The target is a protein from Pseudomonadota, the cytotoxic translational repressor of a toxin-antitoxin stability system. The binding site spans a short strand, the loop after it and neighbouring helices, which together form a hydrophobic patch with a mostly basic rim.

Target sequence: MNRLITSIDFERYPSFLKALGKLPIEVREQAKAALKKLLHDPQPKSIRLEKLSGYRRPDIYTIHATSNHSHKISFELEGACAVMRRIDTHKRIDKTP

Starting design, a 63-residue minibinder: EEEEEDEEDEKEERLLRELIKIAKTLSKEEAEKTFQKIMEKNGVDEAFANIAFFMVEIFNSQN

The predicted pose of the binder on its target:
């Protein structure tokens, strides 16, 4: 899937940055790289941008934050702005995005 | 009746919003200087430093 994304919001859900700041450096660096890739048009397939089934108002999207697939980022879209929701282990994001 | 942790969480959220504003509104160089001053003044822990520099990198990427 490909979506035009030109900006990222960290304000709507402050818990995203709080969780990010507590992650190990190797996870933070990969998350940073993943968000930079999210801003690319088109998005690289490596981040596996997906819209999660069963979520509406808002629609929820995910990318893999790490290459070993241990962590995901969930977000909403408002136009071309990706509003960061959570960063956590892949299982936790799949259960509570 | 609220827990004491709620007050500490509110302080952290206010600091985070300030860091976000700085990262969004100042140039990379000005933001980094401002973050350095804030960290020196407040004794900000490592988690907040990680956040500040993360945001600068992301906002610099989006033009």
């Amino acid at each position: 899937m490909n979506r035009l994304i030109t900006s990222i919001d960290f304000e709507r859900y402050p818990s995203f940055l709080k969780a990010l700041g507590k992650l190990p450096i190797e996870v933070r660096e990969q998350a940073k790289a993943a968000l930079k890739k999210l801003l690319h048009d088109p998005q690289p397939k490596s981040i596996r941008l997906e819209k999660l089934s069963g979520y509406r108002r808002p629609d929820i999207y995910t990318i893999h934050a790490t290459s070993n697939h241990s962590h995901k980022i969930s977000f909403e879209l408002e136009g071309a702005c990706a509003v960061m929701r959570r960063i956590d282990t892949h299982k936790r994001i799949d259960k509570t995005p | 009746e609220e827990e004491e942790e709620d007050e500490e969480d509110e302080k952290e959220e206010r600091l985070l919003r300030e860091l976000i504003k700085i990262a969004k509104t100042l140039s990379k160089e000005e933001a980094e200087k401002t973050f350095q001053k804030i960290m020196e003044k407040n004794g900000v822990d490592e988690a907040f430093a990680n956040i500040a520099f993360f945001m600068v990198e992301i906002f610099n990427s989006q033009n």

All the structures and binding effects described here are computed, and none has been measured.

The patch includes target I8, F10, L17, L20 and L35, with K18, K22, R28, K32 and K36 around it. In the starting model, binder helix 3 lays I51, F54, M55, I58 and F59 across this surface, while helix 1 adds L16 and I20 from the side. Mutations are always in the binder, and each variant is built on and compared with the baseline, meaning the best design so far.

A47E/N50H/F59S/Q62M comes out behind the starting design in the prediction. Binder N50 hydrogen bonds to both target R28 and the backbone of target G21, and histidine keeps only the bond to R28. Serine at 59 no longer reaches target F10. Methionine at 62 trades a hydrogen bond to the backbone of target I8 for packing against that residue, while binder I58 loses touch with it. The new glutamate at 47 adds contact with target K22. The lost backbone hydrogen bonds are a plausible cost, but the four mutations cannot be separated here.

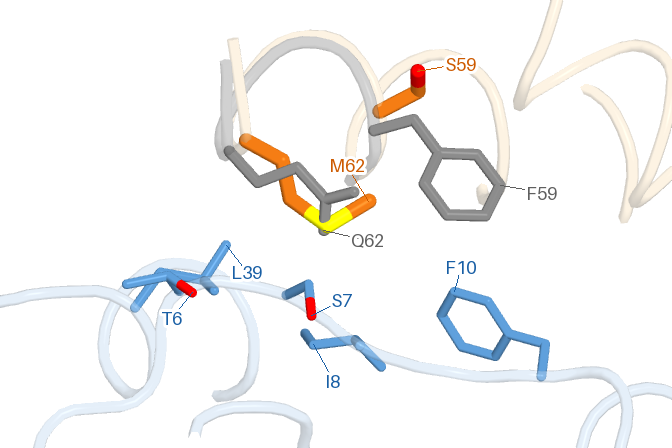
Q62M and F59S beside target T6, S7, I8, F10 and L39, with old side chains in gray, new ones in orange and target residues in blue. Only one of the repeated predictions is pictured each time, with dashes for its possible hydrogen bonds; only those that persist from model to model count as bonds in the text.

E4T/L16S/A47T/F59M is also disfavored by the calculation. Binder L16 rests against target L17 and K18, and the small, polar serine holds neither. Methionine at 59 lets go of target F10, threonine at 47 sits on target G21 as alanine does, and position 4 stays out of the interface. Elsewhere, binder E57 gains a salt bridge to target K32, but binder N50 loses its bond to target R28 and binder I58 slips off target L35. Removing the leucine probably contributes, since it strips hydrophobic contact from helix 1.

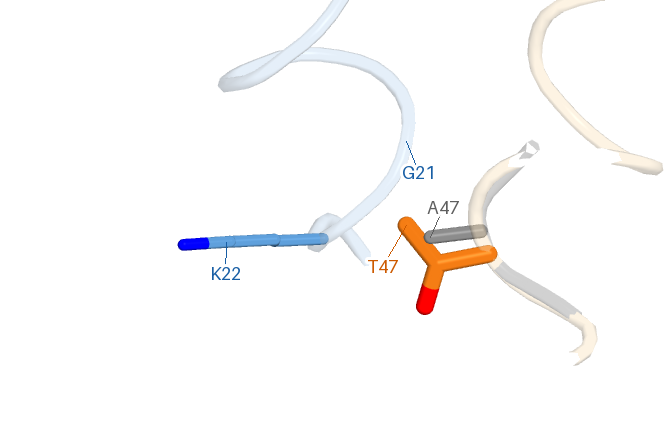
A47T shown with target G21 and K22.

M55Y, on its own, falls far behind the baseline in the prediction. The methionine lies against target F10 and L17 in the middle of the patch, and with tyrosine there the binder can no longer be placed reliably. The likely reason is that a rigid ring with a polar hydroxyl does not fit a space filled by a slimmer, nonpolar side chain.

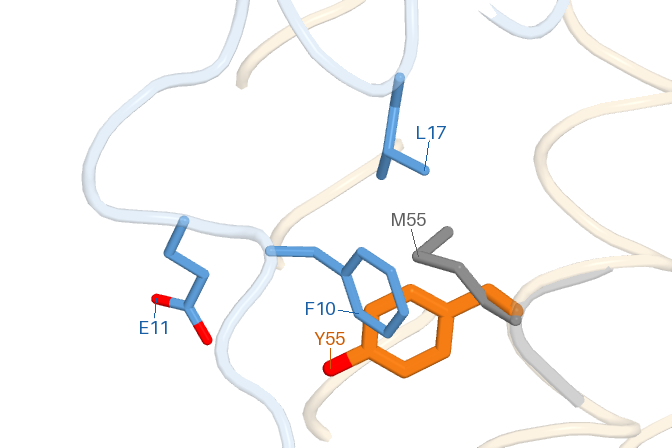
M55Y with target F10, E11 and L17.

The calculation strongly disfavors I51W/F54M/I58W/F59I. These mutations rebuild most of the hydrophobic face of helix 3. In the baseline, binder I51 covers target L17 and G21, binder F54 sits among target F10, L20, A31, K32 and L35, and binder I58 and F59 both meet target F10. The variant gives no trustworthy complex from which to read new contacts. Two tryptophans may overfill the interface while methionine replaces its central ring, though no single mutation can be blamed.

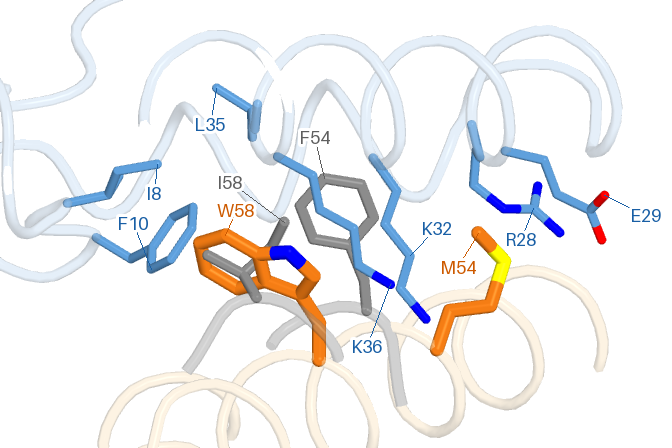
I58W and F54M among target residues including I8, F10, K32 and L35.

With E12D/I51L/E57D/F59H, the design comes out behind. Before the change, binder E12 only grazes target K18, binder I51 contacts target L17 and G21, and binder E57 lies along target K32 and pairs with target K36. The variant's binding mode is too uncertain to show which of these survive. Even conservative swaps alter geometry, as leucine branches at a different carbon and aspartate has less reach, and histidine at 59 adds polarity where phenylalanine meets target F10. Any of these could matter.

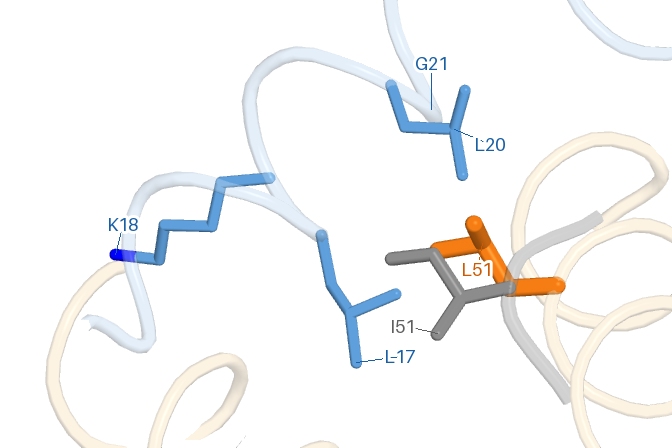
I51L next to target L17, K18, L20 and G21.

F59I alone comes out level with the baseline and is not kept. Isoleucine gives up the contact with target F10, and on helix 1 binder L16 and I20 lose target K18 and L17, respectively. The ring at 59 therefore seems dispensable, which suggests that the large setback of I51W/F54M/I58W/F59I comes mainly from the other mutations in that set.

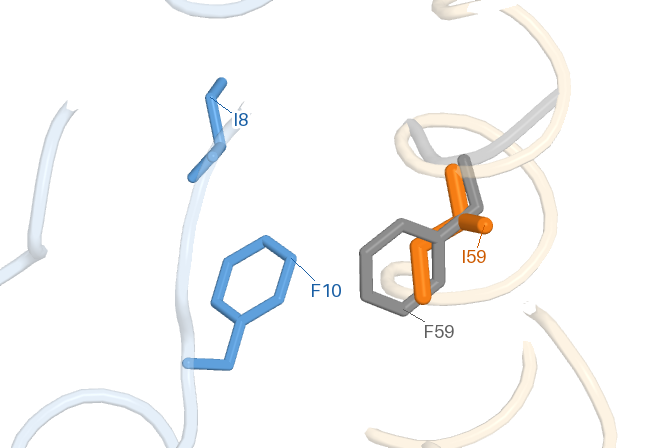
F59I alongside target I8 and F10.

F54L is heavily disfavored by the calculation. The phenylalanine reaches target F10, L20, A31, K32 and L35, bridging the loop and the helices of the site, and with leucine no convincing bound arrangement emerges. Leucine is still hydrophobic, so the size and flat shape of the ring are probably what count. Two phenylalanines on the same binder helix, F54 and F59, can thus differ greatly in importance.

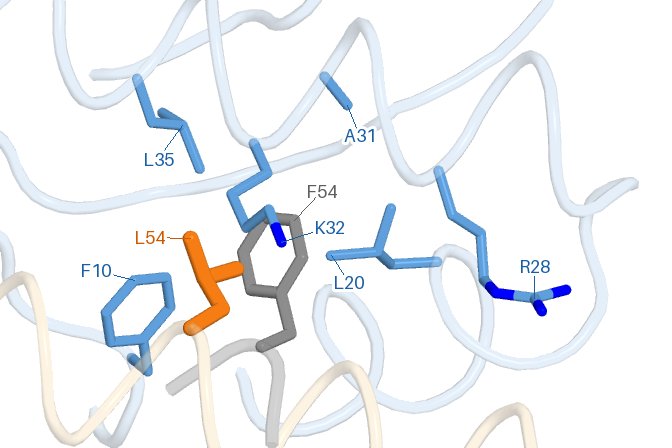
F54L surrounded by target F10, L20, R28, A31, K32 and L35.

E13K/I51V/I58V/F59T trails the baseline in the prediction. Valine at 51 keeps target L17 but loses G21, and valine at 58 keeps target F10 but loses I8, K32 and L35. Threonine at 59 makes no lasting contact, nor does either residue at 13. Each valine is only one carbon smaller than isoleucine, yet the packing thins noticeably, which is a reasonable explanation for the result.

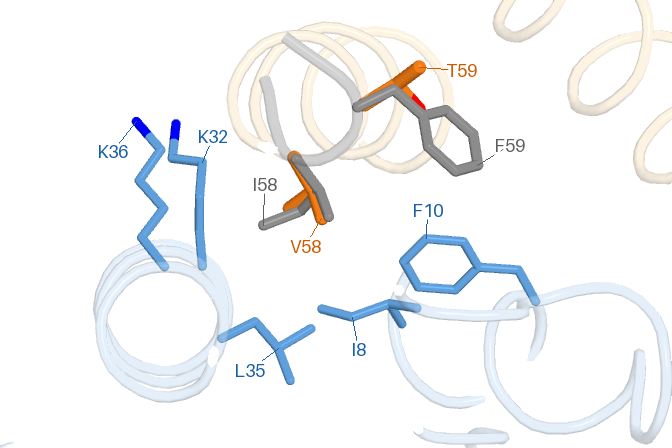
I58V and F59T with target I8, F10, K32, L35 and K36.

M55L comes out ahead in the prediction and becomes the new baseline. Leucine touches the same target residues as methionine, F10 and L17. Around it the interface adjusts: binder E13 now meets target P14, and binder N50 settles against target G21. The salt bridges from binder K24 to target E11 and from binder E57 to target K36 disappear, as does the contact of binder I58 with target I8.

Leucine suits a helix and has less flexibility to lose on burial, so it may fill this space at a lower cost than methionine while avoiding the bulk of tyrosine. The lost salt bridges are apparently not essential.

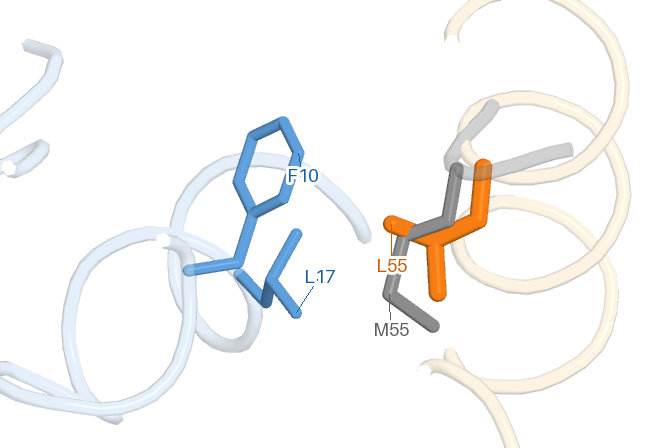
M55L against target F10 and L17.

Built on that baseline, E13I/I51F/E57P/Q62M lands far behind in the prediction. The original residues contact target P14 (from 13), L17 and G21 (from 51), K32 (from 57) and L39 (from 62), and the variant cannot be modelled on the target with any certainty. Proline lacks the backbone NH that a helix needs and could distort helix 3 right beside binder I58. Phenylalanine at 51 may also be too large for the close approach to target G21. Neither is tested alone.

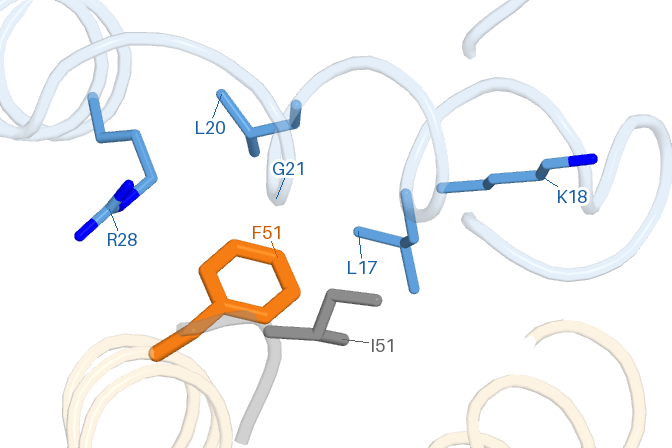
I51F near target L17, K18, L20, G21 and R28.

The single mutation N50D is disfavored by the calculation. Aspartate forms salt bridges with target R28 and K32, but it also sits near the like-charged target E29 and cannot donate the hydrogen bond that asparagine makes to the backbone of target G21. Neighbouring contacts shift too. Binder F54 and E57 move onto target K36 and away from target L20 and K32, respectively, binder K24 regains target E11, and binder E12 loses a salt bridge to target K18. The neutral amide seems to position the helix in a way that added charge pairs do not replace, consistent with the earlier variant containing N50H.

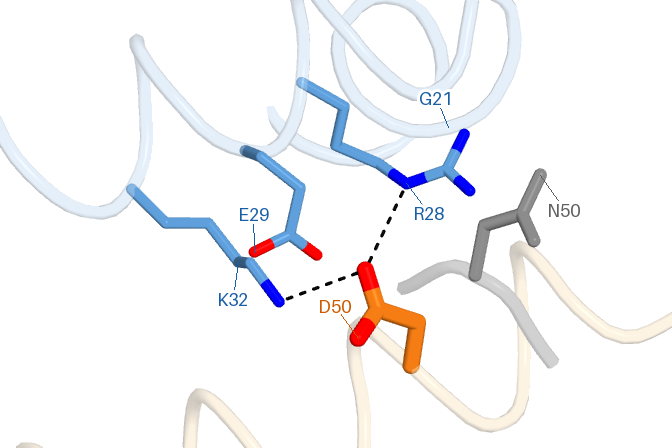
N50D with target G21, R28, E29 and K32.

The calculation favors E4T/D9E/A47V/Q62M, and all four mutations join M55L in the baseline. Valine at 47 keeps target G21 and extends to K22, while methionine at 62 keeps target L39 and adds S7. Position 4 remains uninvolved, and position 9 only brushes target K18 with either acid. Extra nonpolar packing at both ends of helix 3 is the likeliest source of the gain, although neither mutation is isolated. E4T and Q62M also appear in earlier disfavored variants, so a losing combination says little about each member.

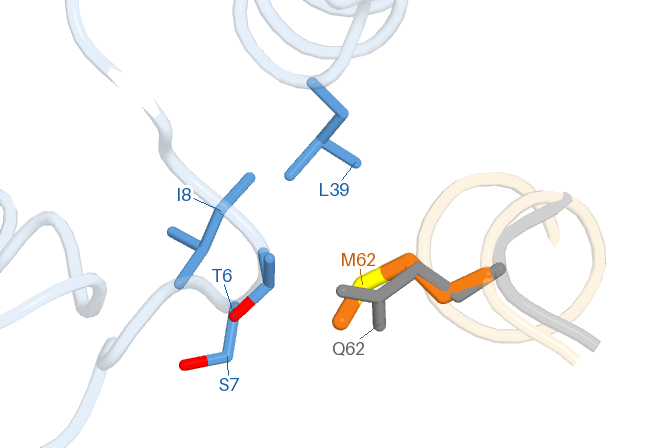
Q62M beside target T6, S7, I8 and L39.

E13T/F54I/E57Y/S61L comes out behind this updated baseline. Isoleucine at 54 holds target L20 and K32 but loses F10, L17 and L35, and binder I58 loses target K32. Threonine at 13 replaces a salt bridge to target K18 with a hydrogen bond, and tyrosine at 57 lies on target K32 as glutamate does. There are gains at the edge, where binder L61 reaches target L39 and binder M62 reaches target I8. Given the F54L result, these probably cannot make up for losing the central ring.

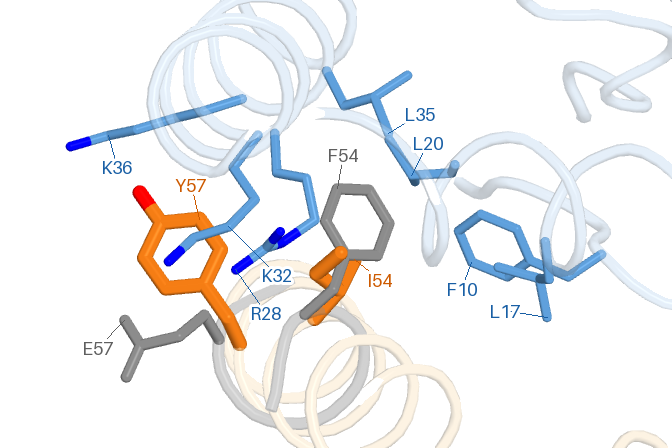
F54I and E57Y among target residues including F10, L17, L20, K32 and L35.

D45I puts the design behind in the prediction. This binder loop position has no stable contact with the target before or after, and the only interface change is that binder F54 loses target L17. The contacts do not really explain the outcome. One possibility is that aspartate stabilizes the start of helix 3, a common role for it that isoleucine cannot fill.

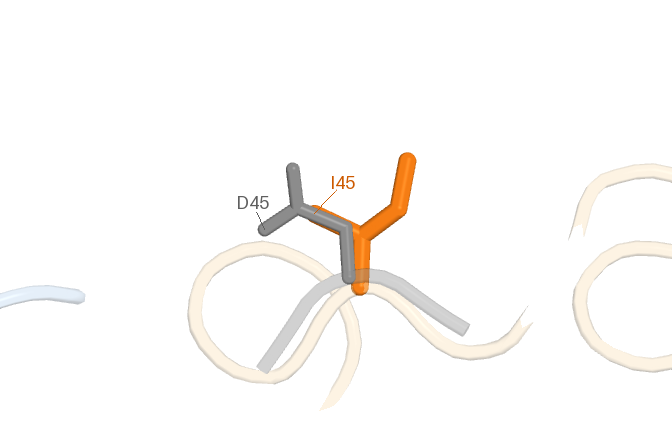
D45I, with no target residue close enough to be drawn.

S61A makes no appreciable difference to the calculation, so serine stays. Both residues rest against target K36, which suggests that the hydroxyl adds little at this edge of the interface.

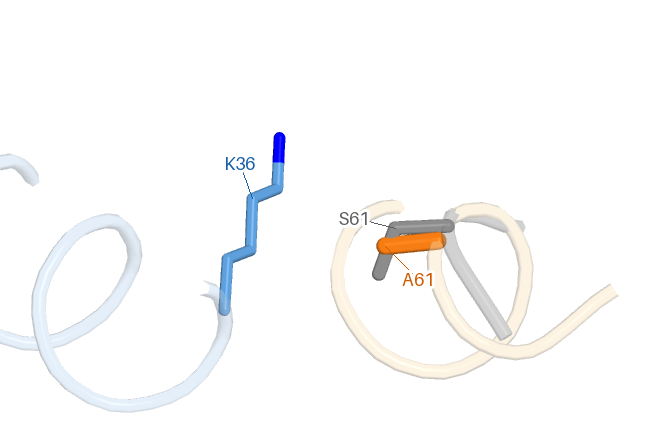
S61A next to target K36.

V47R/F53Y/E57D/S61A roughly ties with the baseline and is not carried forward. Arginine at 47 keeps the packing on target G21 and K22, presumably through its aliphatic stem, but brings a positive charge close to that lysine. Aspartate at 57 adds a salt bridge to target K32, alanine at 61 stays on target K36, and neither ring at 53 engages the target. Binder F54 loses target L17. Small gains and losses may cancel, or these positions may simply be tolerant.

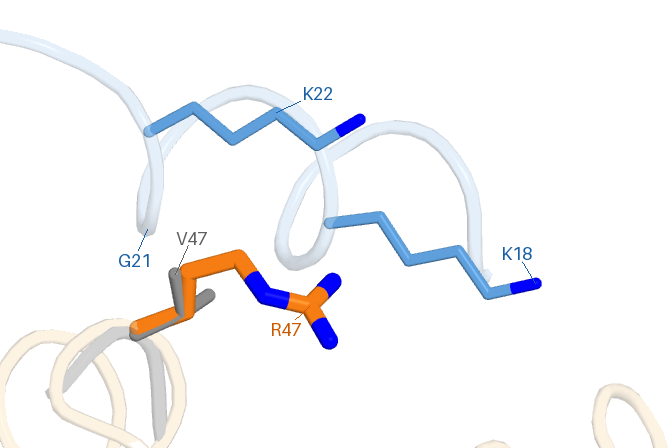
V47R with target K18, G21 and K22.

For K21A, the prediction is essentially unchanged, and the lysine is retained. This position on binder helix 1 has no persistent contact with the target as either residue, so removing its charge presumably leaves the interface undisturbed.

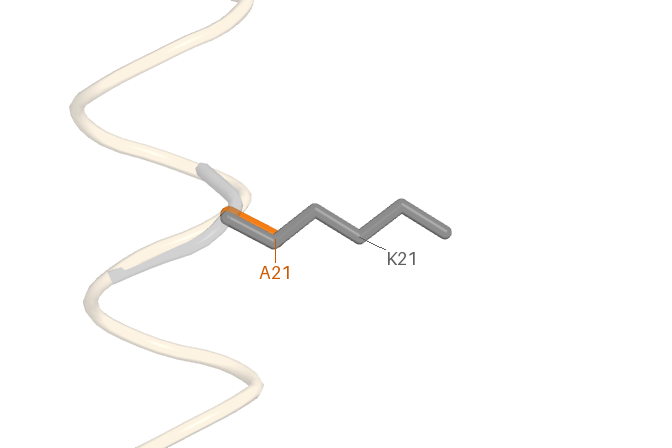
K21A on the binder, with no target residue near enough to show.

R17K is neither favored nor disfavored, leaving the baseline as it is. Binder R17, on helix 1, makes only glancing contact with target E11, and lysine does the same with the same charge. Nothing here appears to need arginine specifically.

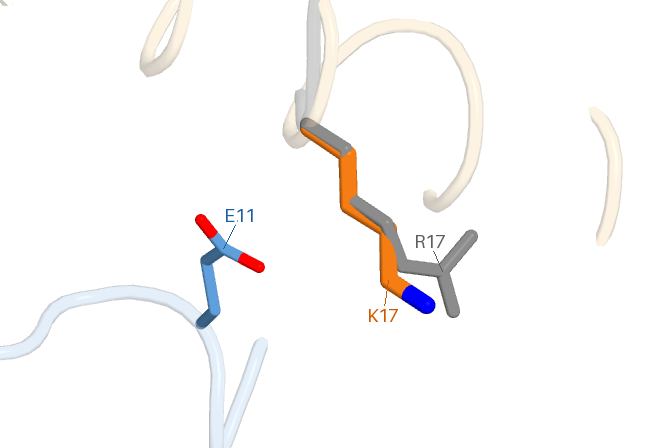
R17K near target E11.

K37R/V47R/F53Y/S61A comes out about even in the prediction and is not adopted. Position 37 on helix 2 and position 53 stay clear of the target, arginine at 47 again covers target G21 and K22, and alanine at 61 keeps target K36. Binder E13 gains packing on target K18, binder F54 exchanges target L17 for A31, and binder N50 loses its packing on target G21. Since binder F54 gives up target L17 in two neutral variants, that loss alone is unlikely to explain the D45I result.

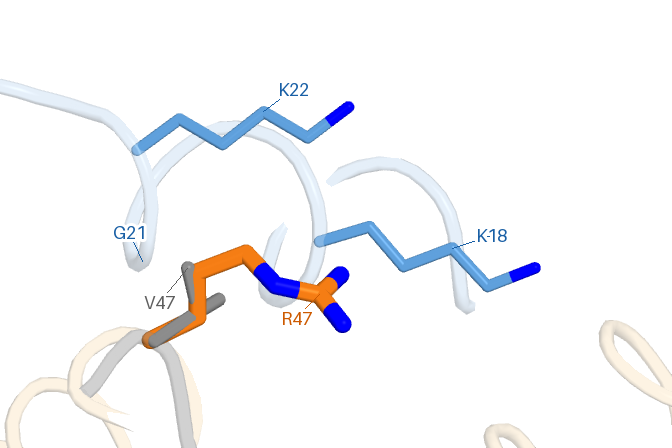
V47R in this combination, beside target K18, G21 and K22.

The best design overall is the starting sequence with E4T/D9E/A47V/M55L/Q62M. It comes out far ahead of the start in the prediction, and its interface is modelled with confidence.

Final sequence: EEETEDEEEEKEERLLRELIKIAKTLSKEEAEKTFQKIMEKNGVDEVFANIAFFLVEIFNSMN

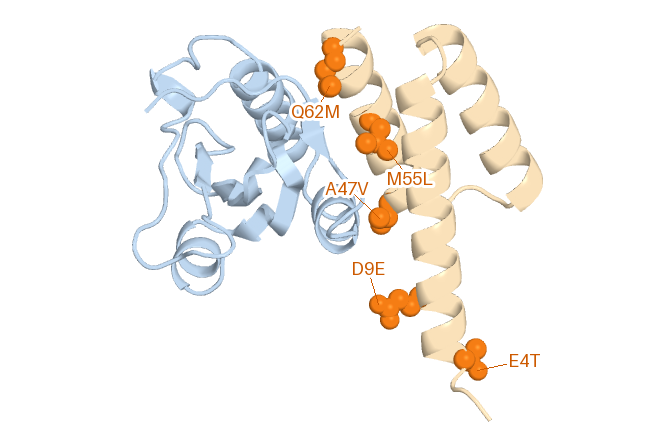
The whole final complex, with the target in pale blue, the binder in pale orange and the side chains that differ from the start as orange spheres.

What the predictions favor against this target is a helix with a closely fitted hydrophobic face. Binder position 54 wants phenylalanine, reaching target F10, L17, L20, K32 and L35, and position 55 does best with leucine against target F10 and L17. Isoleucine is the supported choice at binder 51 and 58, though alternatives appear only in combinations. Binder N50 supplies a neutral amide for target R28 and the G21 backbone. From helix 1, binder L16 and I20 cover the side of the patch, while binder E13 meets target P14 and K18.

At the ends of helix 3, the calculation favors a set that includes valine at 47 and methionine at 62, while binder 17, 21, 59 and 61 each tolerate the single swap tried. The predictions argue against a smaller aliphatic residue at 54, tyrosine at 55, aspartate at 50 and isoleucine in place of the loop's D45. With less certainty, they also argue against enlarging or trimming 51 and 58, shrinking 16, or putting proline in helix 3. Despite the target's basic rim, the modelled gains go with better nonpolar fit, and the variants that add salt bridges to target R28 or K32 never come out ahead.